The target is the uncharacterized 14.8 kDa protein in the frd-Gp32 intergenic region of Enterobacteria phage LZ1.

Target sequence (its residues take no prefix): MEIGKKYELNPHRIKSFIDISSSNANMVGIIQENGGWFEVKSILSLDGFDYVTEIICANGEIYNDDGMGDDYFELSEEEFYCFREYKEPTSEEDKVEDKVYDVTKIHCIVDENNVDEIIELLRKTFKA

Starting antibody Fv (heavy chain H:, light chain L:, each numbered sequentially): VH: QITLKESGPTLVKPTQTLTLTCTFSGFSSSTSGRGDSWIRQPPGKALEWLALINSKGDEYNNPSLKSRLTVTKDTSKNQVVLTMTNMDPVDTATYYCARREFRIQFAYWGQGTLVTVSS VL: DIQMTQSPSSLSTSVGDRVTITCRASQGISNWVAWYQQKPGKAPKLLIYEADDLYSGVASRFSGSGSGTDFTFTISSLQPEDVATYFCQQYSKYPLTFGQGTKLEIK

Predicted starting complex, target first:
Amino acid sequence: MEIGKKYELNPHRIKSFIDISSSNANMVGIIQENGGWFEVKSILSLDGFDYVTEIICANGEIYNDDGMGDDYFELSEEEFYCFREYKEPTSEEDKVEDKVYDVTKIHCIVDENNVDEIIELLRKTFKA
Amino acid sequence: QITLKESGPTLVKPTQTLTLTCTFSGFSSSTSGRGDSWIRQPPGKALEWLALINSKGDEYNNPSLKSRLTVTKDTSKNQVVLTMTNMDPVDTATYYCARREFRIQFAYWGQGTLVTVSS
Amino acid sequence: DIQMTQSPSSLSTSVGDRVTITCRASQGISNWVAWYQQKPGKAPKLLIYEADDLYSGVASRFSGSGSGTDFTFTISSLQPEDVATYFCQQYSKYPLTFGQGTKLEIK
């Protein structure tokens, strides 16, 4: 991961991310509730490993390793493989080779009543 | 292995300023902490969190003591320094430094230093 | 500020017994609880984080559970080396706060 680049969870690796630590579900919530992607603002390098310590979400909300509890956000290098670079669709010409059959973005409101359905939708949409 | 060690005076008179230094060894401490904290324990009493300084140098203080506390970080010396003004006998305690790691909380503690405040 | 209230304040039991210590938060803190062991004259030692996750190198007889406001720390079979004071810590919000501790002794 690199400062200034935008990332999203890989839909095929959300379970893997949560399996690393059950509290990673809270960071999934941060990303999904705030627009589905984030820009990396700070990286800390420690003993040869990188940590993302501050992000700005798609909606402009900032989360970092100063947060407590549900507001805590930090990614270790071992978790980076669960993420992929986010490319905003700009126009249909930018994605001519892939656009006709690919969904690149889903807008939804997620709450406790639909979270399981939304997870399944994300898996089906981005696996295909 | 990271090691933390508190240093400073063990006896302080009322109204004096206490300065304690936490020295880190075993890794580069300049970038290694997610938050370095000072925590105290009066004899036979509960632990009390005093302050935390994060990797960026931002300070978070216990509101009950905020006007008395300053925490600074010297990355060139691998040190975090607590300054606590207007000491009183009720501030007699063992003072610990501790490092928060990732999302785990205080995994690393110094041995502690007893500071006695008396006239 | 979030208060952490531990129960009991002291406990005396036999080697091999199951030990249960509870901690109650004054408001909901999800699972943001850590448990520490402290022996006399020593710094605290982290045992449990995120209410139920065992810290690296900690014996499997130690466990934690709970969410919201009510949390439990358990030693499945008490060993002689487990004589210590145990306490919880919340890290849901600043300021970080600790329970008052439970002194564990062997009969």
């Amino acid at each position: 991961m690199e400062i200034g680049k935008k990332y999203e969870l890989n839909p095929h690796r959300i379970k893997s991310f949560i399996d690393i630590s059950s509290s990673n579900a809270n960071m999934v919530g941060i990303i999904q509730e705030n627009g589905g992607w984030f820009e990396v603002k700070s990286i800390l390098s420690l003993d040869g490993f990188d940590y993302v310590t501050e992000i700005i979400c798609a909606n402009g909300e900032i989360y970092n390793d100063d947060g407590m509890g549900d507001d805590y956000f930090e990614l270790s290098e071992e978790e980076f493989y669960c993420f992929r670079e986010y490319k905003e669709p700009t126009s249909e010409e930018d994605k001519v080779e892939d656009k006709v059959y690919d969904v690149t973005k889903i807008h939804c409101i997620v709450d406790e009543n639909n979270v399981d359905e939304i997870i399944e939708l994300l898996r089906k949409t981005f696996k295909a | 292995q990271i090691t933390l060690k508190e240093s400073g005076p063990t006896l302080v008179k009322p109204t004096q300023t206490l300065t304690l230094t936490c020295t880190f060894s075993g890794f580069s401490s300049s970038t290694s902490g997610r938050g370095d904290s000072w925590i105290r324990q009066p004899p036979g009493k509960a632990l009390e969190w005093l302050a935390l300084i994060n990797s960026k140098g931002d300070e978070y203080n216990n509101p009950s003591l905020k006007s008395r506390l300053t925490v600074t970080k010297d990355t060139s010396k691998n040190q975090v320094v607590l300054t606590m003004t207007n000491m009183d006998p009720v501030d007699t305690a063992t003072y610990y430094c501790a490092r928060r790691e990732f999302r785990i909380q205080f995994a690393y503690w110094g041995q502690g230093t007893l500071v006695t405040v008396s006239s | 500020d979030i208060q952490m209230t531990q129960s009991p304040s002291s406990l005396s039991t036999s080697v091999g017994d199951r030990v249960t210590i509870t901690c109650r938060a004054s408001q909901g803190i999800s699972n943001w609880v850590a448990w520490y062991q402290q022996k006399p004259g020593k710094a605290p030692k982290l045992l449990i984080y995120e209410a139920d996750d065992l810290y690296s190198g900690v014996a499997s007889r130690f466990s934690g559970s709970g969410s919201g406001t009510d949390f439990t720390f358990t030693i499945s079979s008490l060993q002689p080396e487990d004589v210590a004071t145990y306490f919880c810590q919340q890290y849901s919000k600043y300021p970080l706060t600790f329970g008052q501790g439970t002194k564990l002794e062997i009969k």

No experiments stand behind these structures or binding outcomes; all are computed predictions.

The first mutant pairs L:W32T in CDR-L1 with L:D53T in CDR-L2. L:W32 rests against S23 and G69 and hydrogen-bonds to D70, while L:D53 has no lasting contact. The predicted binding call is unchanged, so the starting design remains the baseline. L:T32 keeps only G69, but a new salt bridge from H:R100 to D66 may compensate.

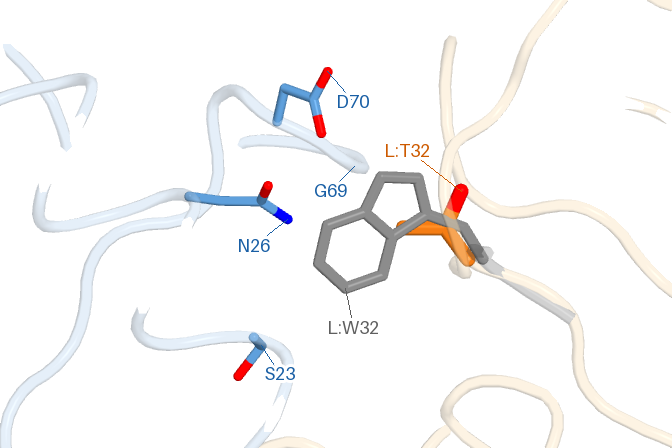
L:W32T near S23, G69 and D70, with the old side chain gray, the new one orange and target residues blue. In every panel, a dashed line is a polar contact in that particular model; the text goes by what most predictions agree on, which may be fewer bonds.

H:F102G and L:Y94P alter both third CDRs. H:F102 lies against Y51 and E74; L:Y94 touches M68 and hydrogen-bonds to the D66 backbone. Against the baseline, modelled binding is equivalent, and neither mutation is kept. Glycine only grazes Y72, while proline retains M68. New bonds from H:S30 and H:S32 may offset the missing ring.

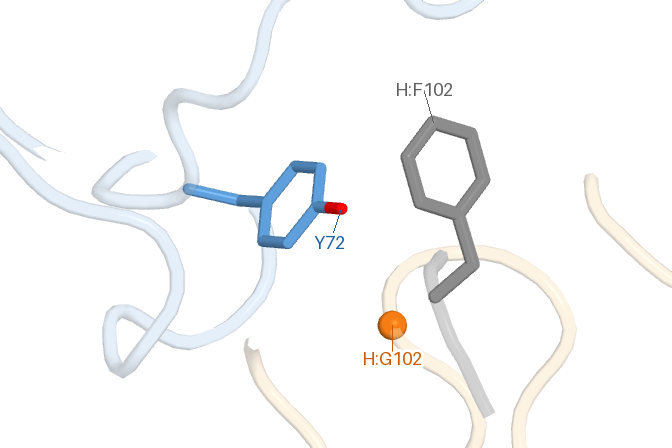
H:F102G beside Y72, with the old binder overlaid on the new pose.

H:F102K and L:Y94F replace the same two aromatic residues. This mutant's predicted binding is weaker than the baseline's. Lysine reaches S21, N24, M27 and Y72 and pairs with E79, but the pose shifts and H:K56 loses E54. L:F94 also lacks the bond to D66. The rearrangement probably costs more than it returns.

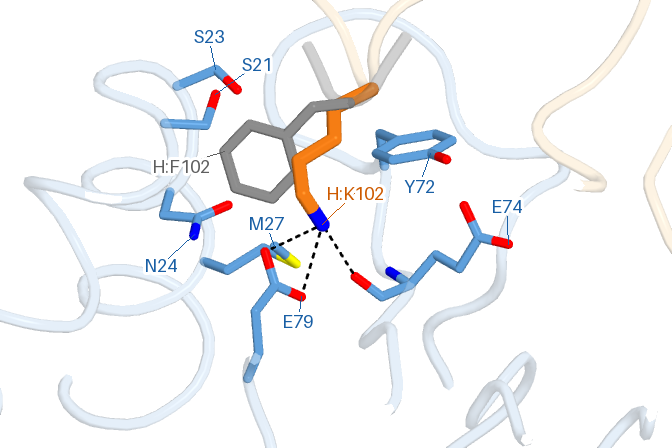
H:F102K among N24, Y72 and E79, with the old binder overlaid on the new pose.

H:R34M changes a CDR-H1 arginine that skims L44 and D65, and L:Y94I replaces the tyrosine at D66 and M68. With these mutations, affinity is expected to decrease. Methionine just brushes L46, and isoleucine holds only M68. Removing a positive charge near an acidic surface may contribute.

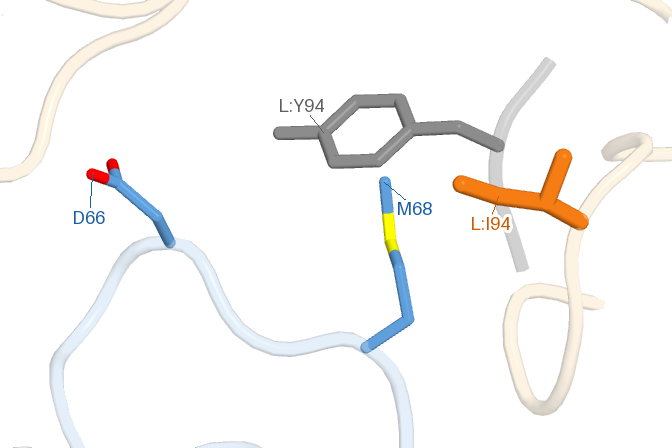
L:Y94I beside D66 and M68.

H:K56R changes the CDR-H2 lysine paired with E54, while L:N31F changes a CDR-L1 residue with no stable contact. The mutant is predicted to bind far more strongly and becomes the baseline. Arginine lies along N64 and forms salt bridges with D65 and D66, plausibly because its broad guanidinium group can span neighboring carboxylates. Phenylalanine covers S22 and S23, so either mutation could drive the gain.

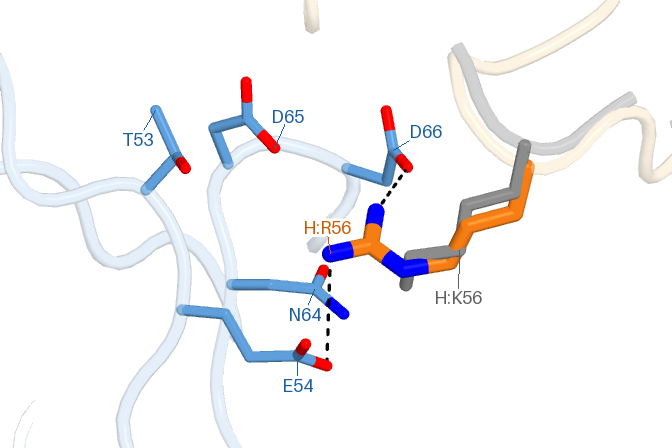
H:K56R among E54, N64, D65 and D66, with the old binder overlaid on the new pose.

Next come H:N54D, at a CDR-H2 asparagine hydrogen-bonded to D66, and L:Y94P, at a tyrosine now touching only M68. The computed call is unchanged, and the baseline stays. Proline preserves the M68 contact. Aspartate puts a like charge beside D66, and the contacts do not make clear why that is tolerated.

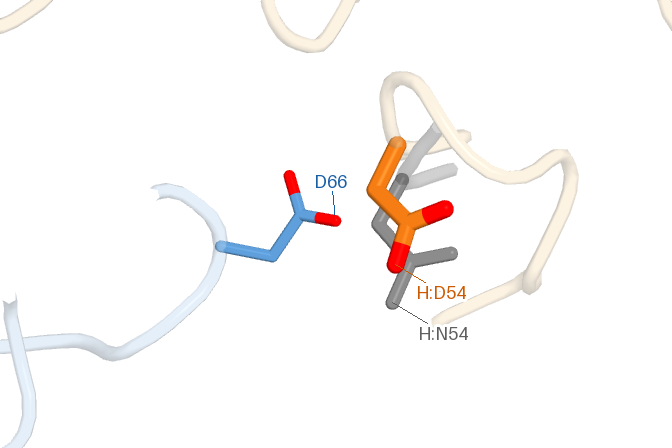
H:N54D beside D66.

H:G35Q adds a side chain at a CDR-H1 position without steady contacts, and L:Y94F removes the hydroxyl from the ring against M68. Versus the baseline, predicted binding is stronger, and both mutations carry forward. Glutamine lightly meets D65 and D66, phenylalanine keeps M68, and H:S55 gains hydrogen bonds to both aspartates. The benefit may be indirect, through better seating of CDR-H2.

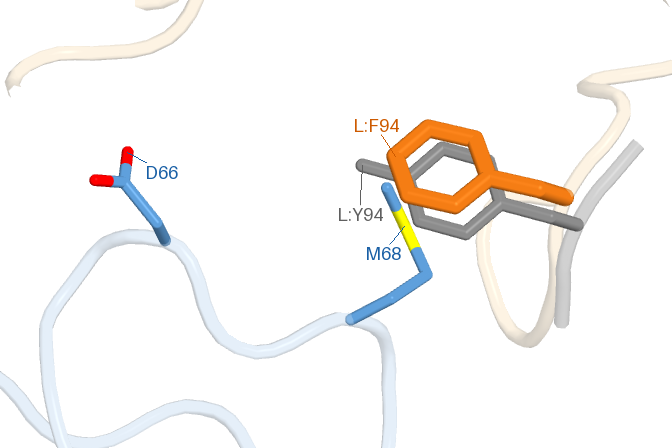
L:Y94F beside D66 and M68.

H:R56N comes with H:F102G. In this baseline, H:R56 pairs with E54, D65 and D66 and also contacts T53 and N64, while H:F102 lies across Y51, E74, L75 and S76. This mutant's modelled binding is far weaker than the baseline's. Asparagine barely reaches D66, glycine barely reaches Y72, and the pose moves, probably because two anchors disappear together.

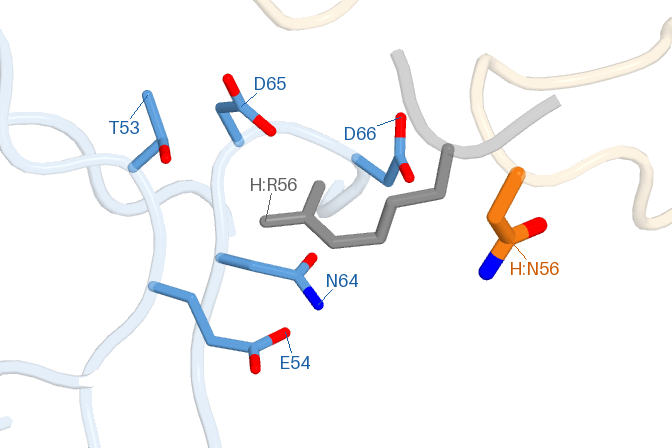
H:R56N near E54, D65 and D66.

In CDR-L3, L:K93V changes a lysine that grazes M68, and L:L96W a leucine seated against it. Affinity is expected to fall. Valine makes no lasting contact, and tryptophan still touches only M68. Its bulk may disturb the neighboring heavy chain, where H:S55 loses its bond to D65.

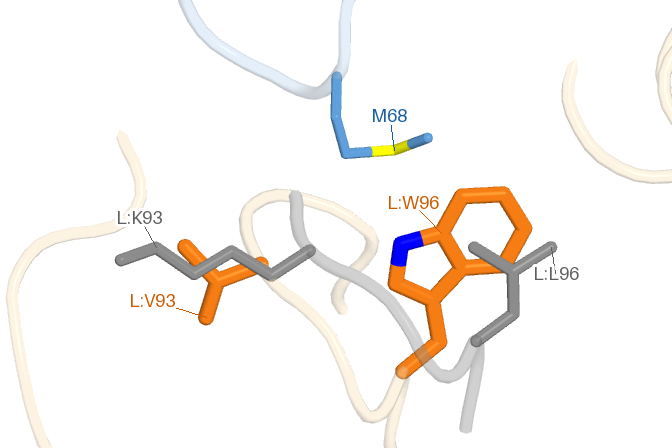
L:L96W and L:K93V around M68.

H:N54R and H:R56Y replace the asparagine against D66 and the arginine spanning E54, D65 and D66. The mutant is predicted to bind far less strongly than the baseline. Both new residues touch and hydrogen-bond to D66, but neither forms a salt bridge. Arginine's value therefore seems to depend on its exact placement in the loop.

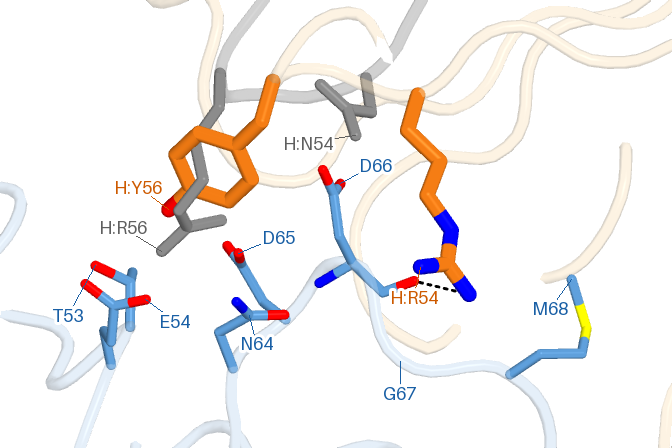
H:R56Y and H:N54R near E54, N64, D65 and D66.

H:G33V alters a CDR-H1 glycine skimming L44 and D65, and H:S55H the serine bonded to D65 and D66. The modelled call is weakened binding relative to the baseline. Valine only brushes L44, histidine turns to L44 and T53, and H:R56 loses its E54 salt bridge. A small hydroxyl probably suits the aspartate pair better than a ring.

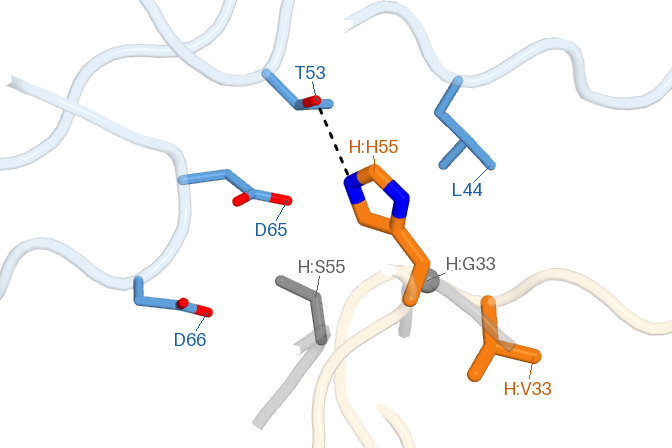
H:S55H and H:G33V near L44, T53, D65 and D66.

H:F102G and L:F94P remove the ring over Y51 and E74 to S76 and the ring against M68. Compared with the baseline, computed binding is weaker. Proline keeps M68, while glycine scarcely meets Y72, making lost CDR-H3 packing a likely cause. The same replacements are neutral in the starting design, where H:F102 covers less of the target.

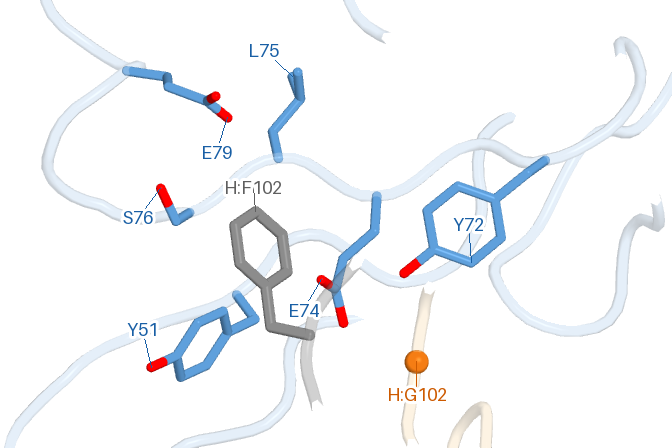
H:F102G near Y51, E74, L75 and S76.

H:R56K restores the original lysine at the acidic cluster, while H:F102G takes the ring off the Y51 patch. This mutant's predicted binding is far weaker than the baseline's. Lysine pairs only with E54, and glycine hardly touches Y72 and E74. Positive charge alone apparently cannot reproduce arginine's network.

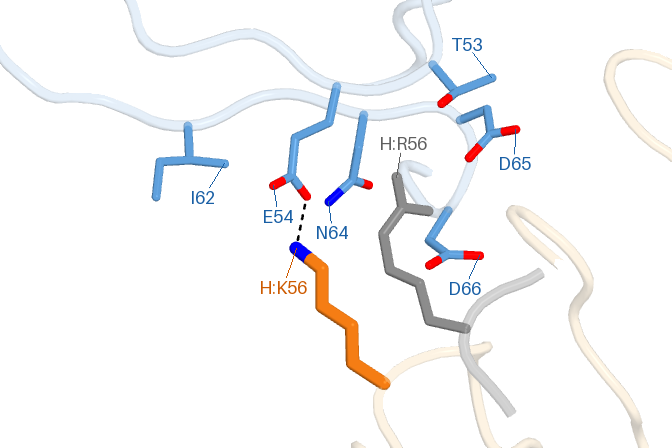
H:R56K near E54, D65 and D66.

H:G33S, at the glycine bordering L44 and D65, accompanies H:F102G at the Y51 patch. Affinity is expected to drop sharply. Serine hydrogen-bonds to D65, but H:S55 and H:R100 lose their own bonds there. That exchange seems to offer nothing to cover the missing phenylalanine.

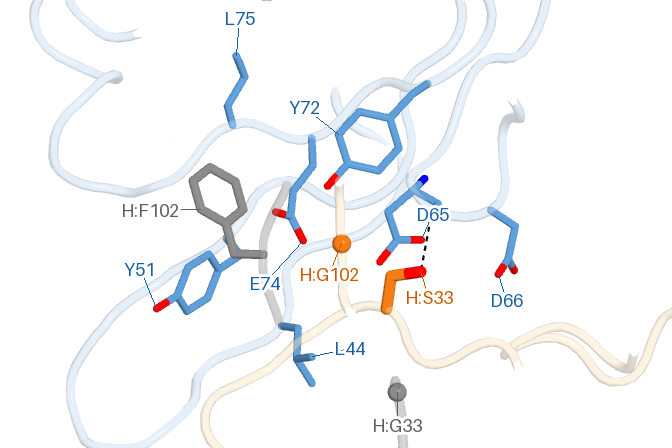
H:F102G and H:G33S near Y51, D65 and E74.

H:R56N again changes the arginine at the acidic cluster, now with L:S92Y, at a CDR-L3 serine skirting M68 and G69. The mutant is modelled to bind less strongly than the baseline. Tyrosine gains a backbone bond with G69, but asparagine only grazes D66. The lost salt bridges likely matter even with H:F102 present.

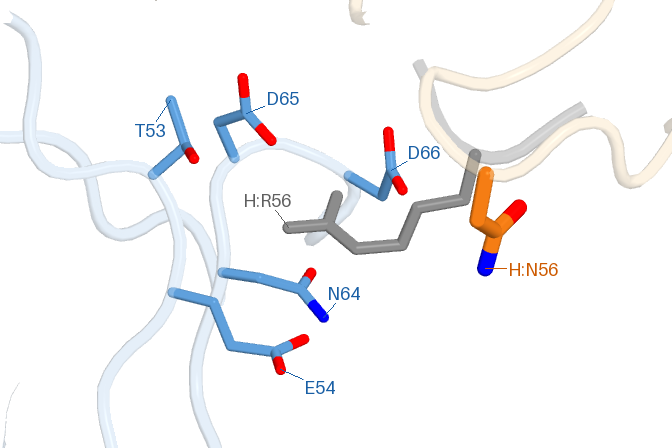
H:R56N near T53, E54, N64, D65 and D66.

H:S28K changes a CDR-H1 serine bonded to D47, and H:R56H the arginine holding E54, D65 and D66. The predicted call is weakened binding. Lysine forms a salt bridge with D47 and touches L46, while histidine keeps just a hydrogen bond to D66. Being shorter and mostly neutral, histidine probably cannot serve the whole cluster.

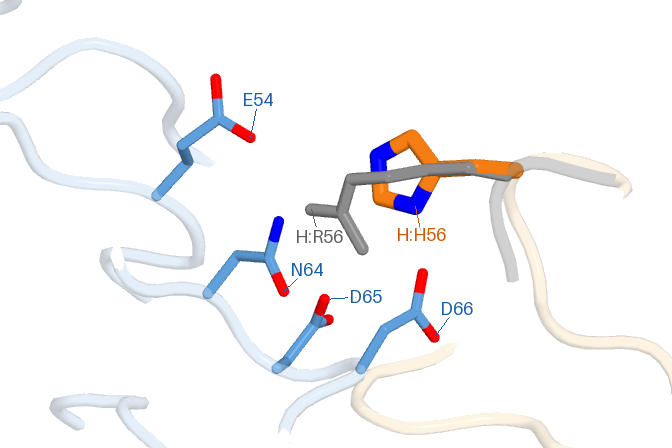
H:R56H near E54, D65 and D66, with the old binder overlaid on the new pose.

H:N54Y replaces the asparagine against D66, and L:D52N a CDR-L2 aspartate just reaching S22. Against the baseline, computed binding is stronger, and both are adopted. Tyrosine still rests on D66, L:N52 has no steady contact, and H:R100 gains a bond to the G67 backbone. Broader packing or less negative charge facing an acidic target could each explain the gain.

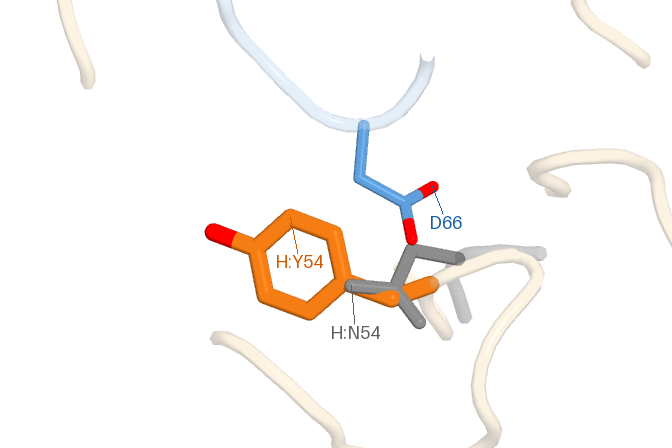
H:N54Y beside D66.

H:Y54N reverts the tyrosine on D66, and L:S92W enlarges the serine near M68 and G69. This mutant's predicted binding is slightly weaker than the baseline's. Asparagine keeps D66, and tryptophan settles on G69 and D70. It may crowd its neighbors, since L:W32 loses its packing against D70 and L:Y91 its backbone bond to G69.

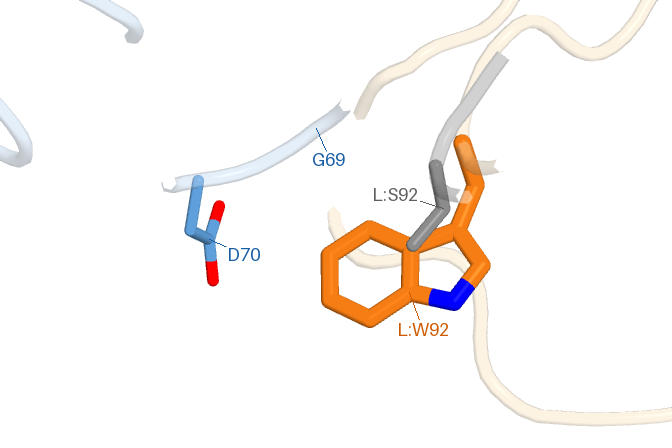
L:S92W beside G69 and D70.

The best design carries H:G35Q, H:N54Y, H:K56R, L:N31F, L:D52N and L:Y94F. Its interface is confidently modelled, and its predicted binding is far stronger than the starting design's.

Final sequence: VH: QITLKESGPTLVKPTQTLTLTCTFSGFSSSTSGRQDSWIRQPPGKALEWLALIYSRGDEYNNPSLKSRLTVTKDTSKNQVVLTMTNMDPVDTATYYCARREFRIQFAYWGQGTLVTVSS VL: DIQMTQSPSSLSTSVGDRVTITCRASQGISFWVAWYQQKPGKAPKLLIYEANDLYSGVASRFSGSGSGTDFTFTISSLQPEDVATYFCQQYSKFPLTFGQGTKLEIK

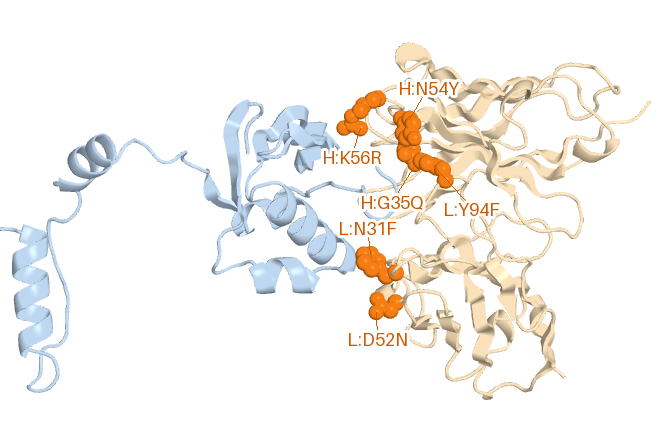
The final complex, with the target pale blue, the binder pale orange and mutated side chains as orange spheres.

For this target, the predictions favor positive charge and hydrogen-bond donors around E54, D65 and D66: arginine at H:56, a small serine at H:55, and support from H:Q35 and H:Y54. Nearby, H:R34 pairs with E74 and H:R103 with E79. They also favor aromatic packing, with H:F102 over Y51 and E74 to S76, and L:F31 over S22 and S23. L:F94 and L:L96 provide hydrophobic contact with M68, although L:94 tolerates proline in some settings.

The models argue against replacing H:R56, even with lysine, and especially against stripping H:F102 at the same time. Extra bulk at H:55, L:92 or L:96 also accompanies weaker predicted binding, so new contacts should be weighed against those they displace. Because every mutant changes two residues, these single-position preferences remain inferences.